The target is cytochrome c6 from Methylococcales.

Target sequence: MKKIISVVSLTLIGFTSYSMAADADKGEKIFTANCTGCHAKGMNHIAEGKSLSQEDLKINNRHSSAAIVDLITNGKSPMPAFGKSGAISTSDIENVAAYVLKKADAGW

Starting binder sequence: PTKAEFLHILNIMIPVGPGEPEPDPDLLRTLRRYRALTRGATEAEAARLFVEFRAIMQAVWDAS

All structures here are modelled, and every effect on binding is judged from how a prediction rates the interface, not from measurement.

## Design 1

What does I9->M, in the binder's first helix, do to the starting design?

Result: It ranks higher and becomes the parent. I9 rests against target H45, while M9 also reaches C38. The longer, flexible side chain probably fits this patch better. Binder P21 and R54 also gain packing on target A81 and I46, respectively.

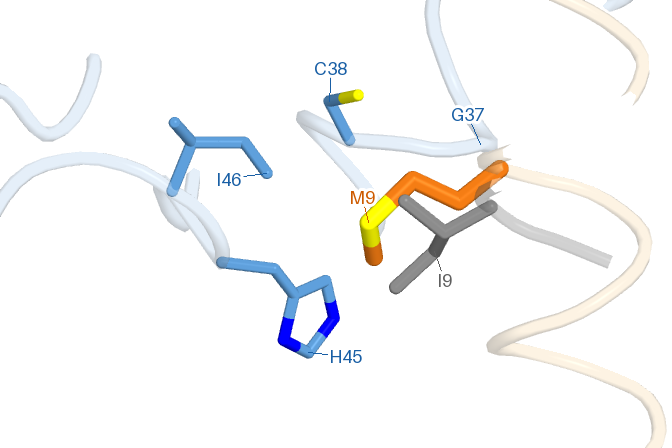
I9->M near target G37, C38, H45 and I46, with the old side chain gray, the new one orange and the target blue. The close-ups each come from a single predicted structure, whose polar contacts are dashed; the text goes by what most predictions agree on, which may be fewer bonds.

## Design 2

How does F53->H, in the binder's third helix, compare with the parent?

Result: It is a predicted loss. Both rings only graze target I46, and binder P21 loses target P80, though M13 gains I46. Polar histidine may be less suited to a nonpolar neighbor.

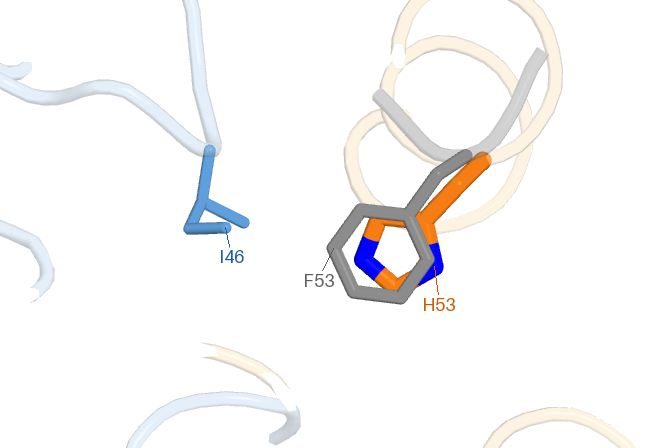
F53->H beside target I46.

## Design 3

What follows from combining P1->R, I12->L and Q58->L in the binder?

Result: Predicted affinity falls. At the N-terminus, R1 gains a hydrogen bond to target H45, while first-helix L12 remains marginal. In the third helix, leucine cannot reproduce Q58's hydrogen bond to the target E48 backbone. That may outweigh the gain, but no mutation is tested alone.

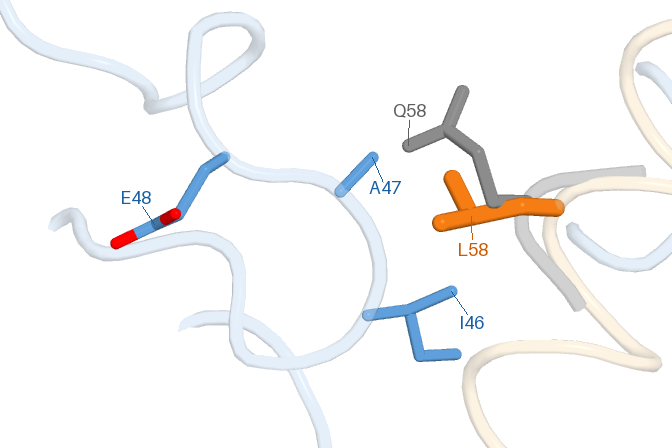
Q58->L near target I46, A47 and E48.

## Design 4

What happens with P21->V, in the loop after the binder's first helix?

Result: It ranks about level, and the parent stays. Valine trades proline's packing on target P80, A81, F82, S85 and A87 for K84, while binder I12 gains F82. The loop seems to have alternative resting places.

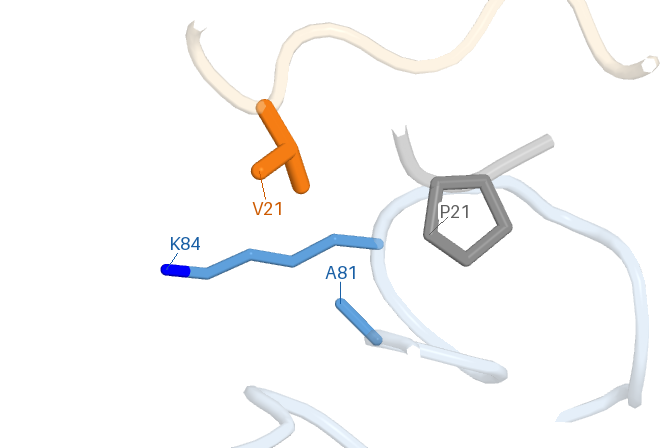
P21->V near target A81 and K84, with the old binder laid onto the new pose.

## Design 5

How does R54->A, in the binder's third helix, fare?

Result: It is inferior by the score. Arginine packs against target H45 and I46 and hydrogen-bonds to the H45 backbone. Alanine hardly reaches either residue and has no side-chain donor, which likely explains the drop.

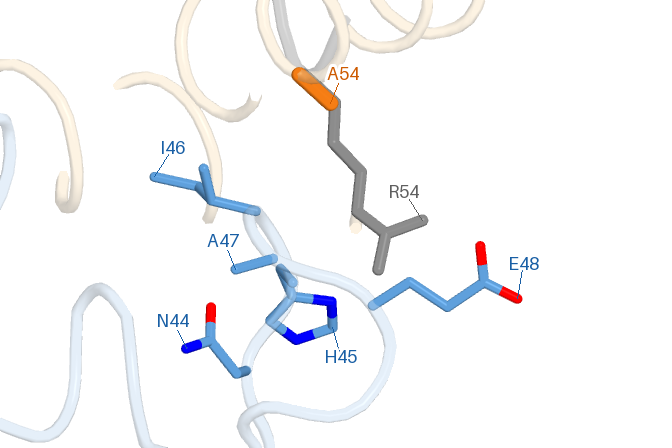
R54->A beside target N44 through E48.

## Design 6

What is the joint effect of binder mutations H8->Y, G19->L and W61->N?

Result: The predicted loss is large, and the binder cannot be placed reliably. First-helix H8 and G19 are peripheral in the parent, whereas third-helix W61 lies against target A47, K50, K76 and P78. Losing that broad ring is the likeliest cause, though it is not isolated.

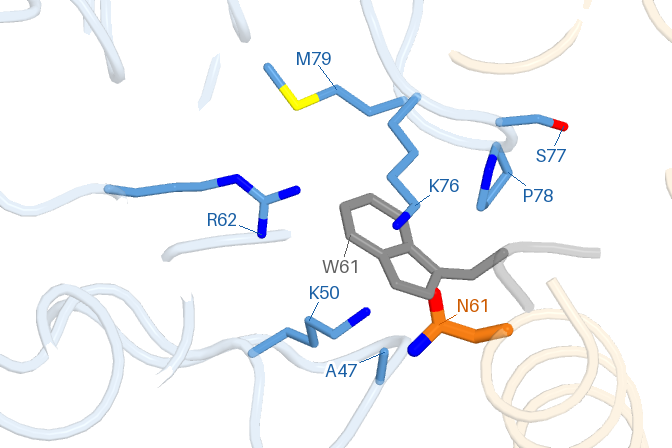
W61->N near target A47, K50, K76 and P78.

## Design 7

Where does the binder rank with R54->N?

Result: It ranks lower. Asparagine retains packing on target I46 but loses both the packing and the backbone hydrogen bond at H45. Although it can donate hydrogen bonds, it is probably too short here.

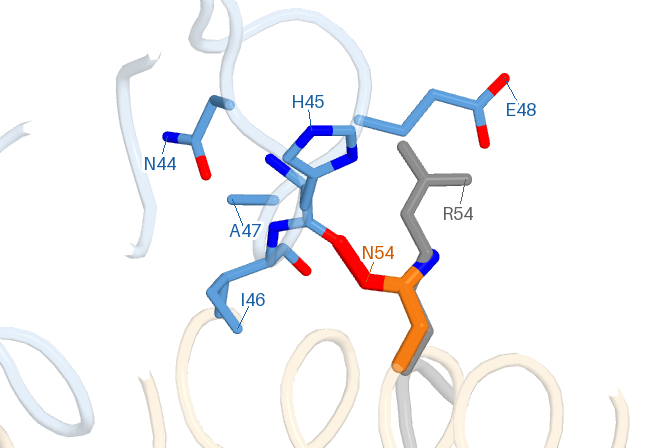
R54->N beside target N44 through E48.

## Design 8

What comes of F53->V, W61->Q and S64->Y together, toward the binder's C-terminus?

Result: Predicted affinity falls sharply, with no dependable pose. Besides shrinking F53 near target I46, this removes both the W61 ring and the terminal serine that hydrogen-bonds to target K76 and S77. Disruption of that end is plausible, but the individual effects cannot be separated.

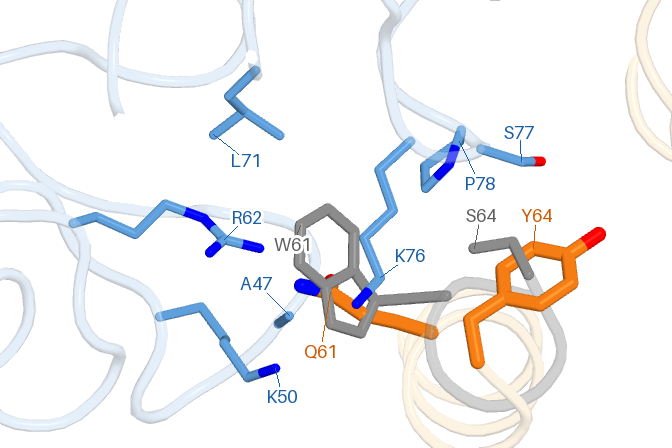
W61->Q and S64->Y near target K50, K76, S77 and P78.

## Design 9

How does W61->F, exchanging one aromatic binder residue for another, perform?

Result: It ranks far lower. Phenylalanine still meets target A47, K50 and K76, but loses P78 and the hydrogen bonds from its own backbone to K76 and S77. Binder F50 also leaves target H45. Tryptophan's larger ring may be what seats this helix.

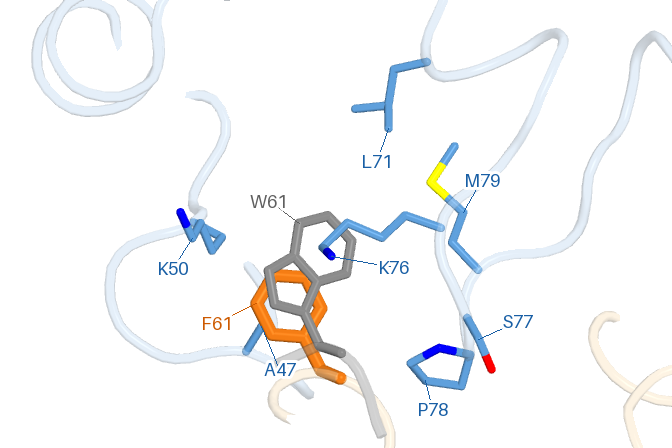
W61->F near target A47, K50, K76, S77 and P78.

## Design 10

What does S64->L, at the binder's last residue, do alone?

Result: It brings a large predicted loss and an uncertain pose. Serine sits against target S77 and hydrogen-bonds to K76 and the S77 backbone. Leucine is bulkier and lacks a hydroxyl, so either crowding or lost bonding could be responsible.

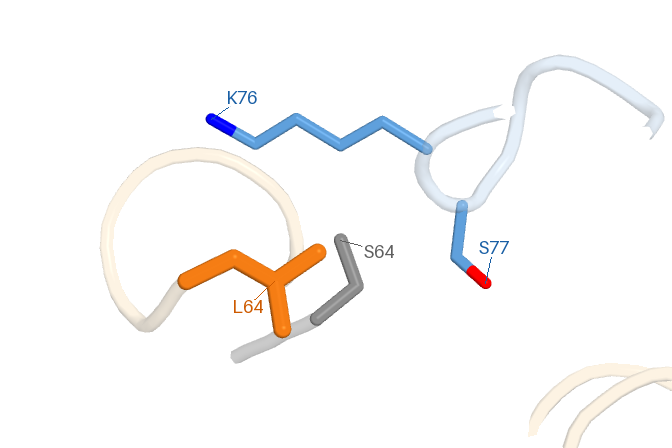
S64->L beside target K76 and S77.

## Design 11

How does Q58->W, in the binder's third helix, affect the prediction?

Result: It is far inferior by the score. Tryptophan keeps target A47 and adds K50, but the hydrogen bond to the E48 backbone disappears, as does binder R54's bond to H45. Extra packing apparently cannot replace these polar links.

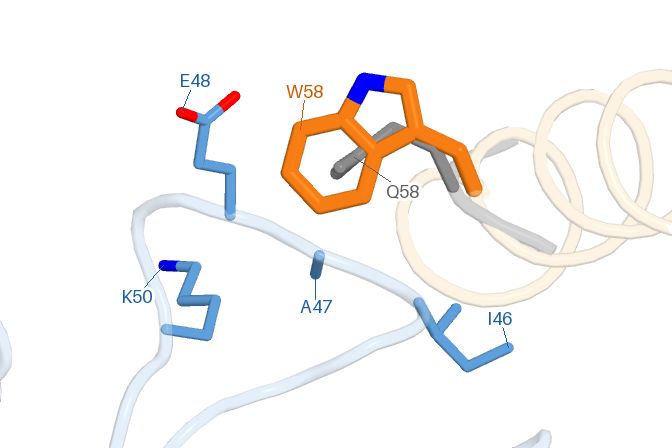
Q58->W near target I46, A47, E48 and K50.

## Design 12

What do binder mutations M9->Q, I12->A and F53->K do together?

Result: Predicted affinity drops steeply. Q9 keeps target H45 but trades C38 for G37, A12 only brushes G37, and K53 makes glancing contact with H45 and I46. Each mutation removes hydrophobic surface, a possible shared cause.

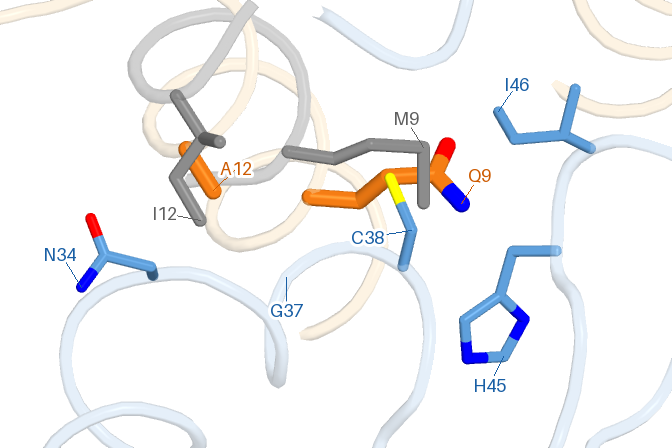
M9->Q and I12->A near target N34, G37, C38, H45 and I46.

## Design 13

What is the effect of L27->I, in the binder's second helix?

Result: The design ranks lower. Leucine packs against target P78, whereas isoleucine merely skims S77. Binder W61 gains target L71, but P21 loses A81. Branching closer to the backbone probably puts P78 out of reach.

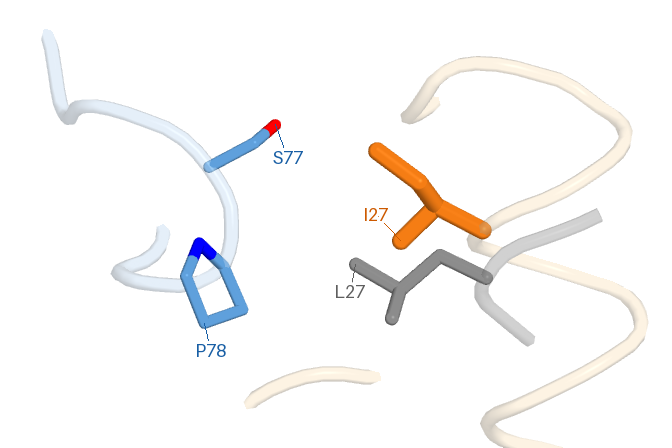
L27->I beside target S77 and P78.

## Design 14

How does the binder fare with M9->S, M57->I and Q58->I?

Result: It ranks much lower, and its placement is unreliable. In the parent, M9 covers target C38 and H45, third-helix M57 spans I46 and P78, and Q58 bonds to E48. Shorter replacements could weaken all these sites, so none can be singled out.

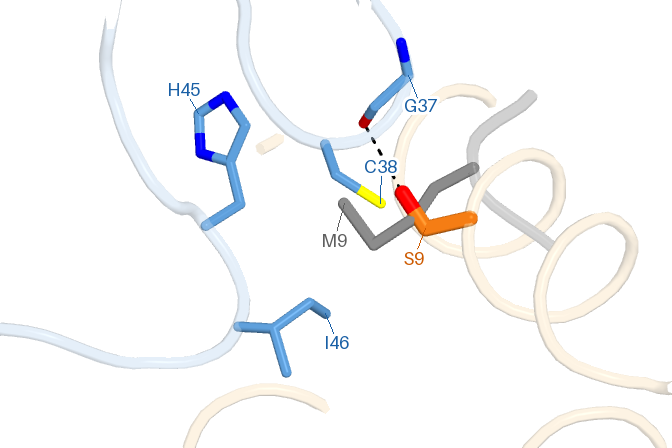
M9->S near target G37, C38, H45 and I46.

## Design 15

What happens when the binder carries E20->A, R54->W and M57->I?

Result: A large predicted loss follows, without a trustworthy pose. Loop residue E20 is peripheral in the parent, so replacing R54's bond to target H45 and M57's flexible packing seems more likely to matter. The combination leaves this unproven.

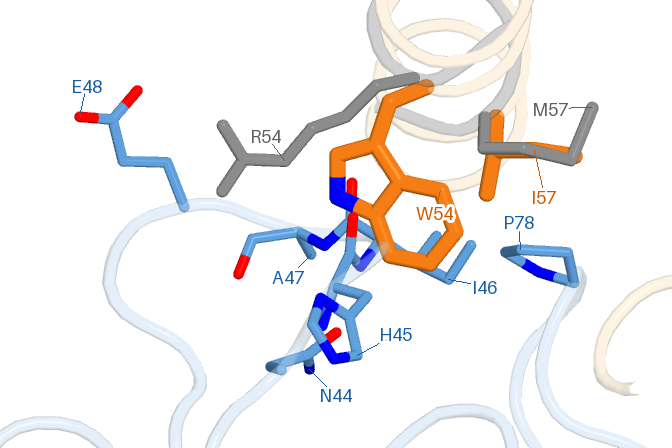
R54->W and M57->I near target H45, I46 and P78, with the variant laid onto the earlier design's pose.

## Design 16

What is the combined effect of binder mutations P15->R, G19->K and R39->E?

Result: The predicted gain is large, and this becomes the parent. In the first helix, R15 hydrogen-bonds to target N34, where proline had no lasting contact, and K19 packs on S85, which glycine only grazed. Second-helix position 39 stays off the interface.

Binder I12 gains target F82 and V16 gains P80 and F82, while P21 leaves P80, A81 and S85. Replacing proline and glycine, both poor helix formers, may help seat the first helix, but credit belongs to the set.

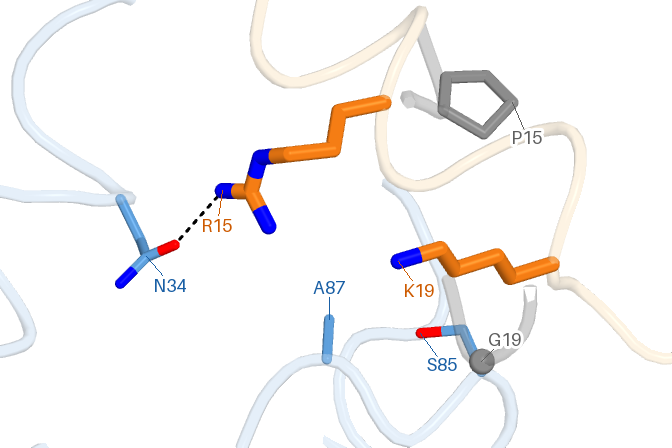
P15->R and G19->K near target N34, S85 and A87, with the old binder laid onto the new pose.

## Design 17

How does the binder loop mutation P21->I compare with this parent?

Result: It is much inferior by the score. P21 now packs on target K84, which isoleucine hardly reaches, and binder E20 loses its hydrogen bond to the A81 backbone. Proline's rigidity may support this loop arrangement. The similar valine was neutral earlier, but in a different parent.

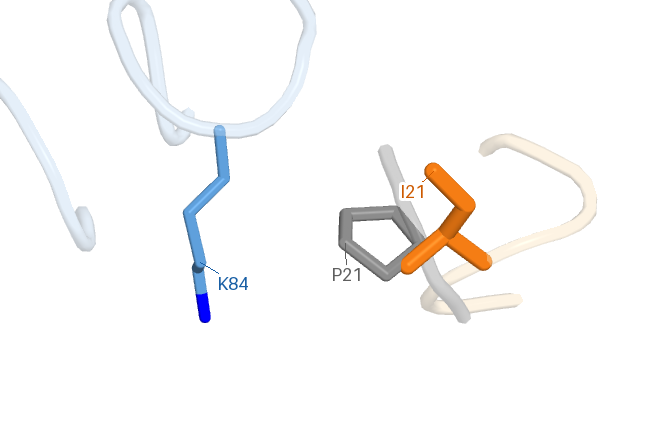
P21->I beside target K84.

## Design 18

What does R54->K do to the binder's ranking?

Result: Predicted affinity is essentially unchanged, so the parent stays. In this parent, R54 hydrogen-bonds to the target I46 backbone. Lysine loses that bond but keeps the I46 packing and forms a salt bridge with E48, while binder F50 gains I46. These changes appear to balance.

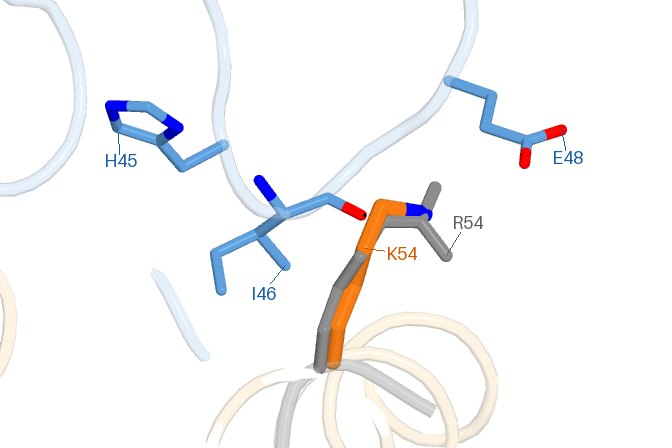
R54->K near target H45, I46 and E48.

## What the target wants

Design 16 is the best overall, carrying I9->M, P15->R, G19->K and R39->E. It ranks far above the start, with a confidently predicted interface.

Final binder sequence: PTKAEFLHMLNIMIRVGPKEPEPDPDLLRTLRRYRALTEGATEAEAARLFVEFRAIMQAVWDAS

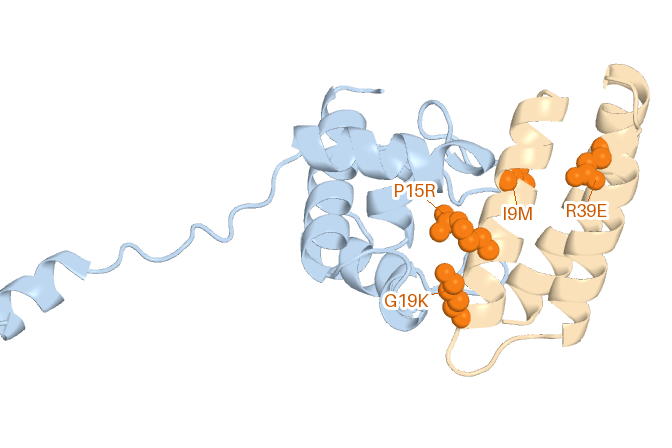
The final complex, with the target pale blue, the binder pale orange and side chains that differ from the start as orange spheres.

The predictions favor a large aromatic, W61, against target A47, K50, K76 and P78, with small, polar S64 bonding to K76 and S77. Binder M13, L27, M57 and V60 complete the nonpolar cover over target P78, and F53 sits by I46.

Along target H45 to E48, they favor long side chains able to make polar links: arginine or lysine at binder position 54 and glutamine at 58. In the first helix, they favor flexible, nonpolar M9 at target C38, and I12 and V16 on F82. R15 and K19 reach target N34 and S85, though their benefit is seen only together with E39.

The predictions argue against shrinking binder W61 or R54, placing bulky hydrophobic residues at 58 or 64, making 53 polar, or using isoleucine at 27. With the final first helix, they also favor keeping proline at 21.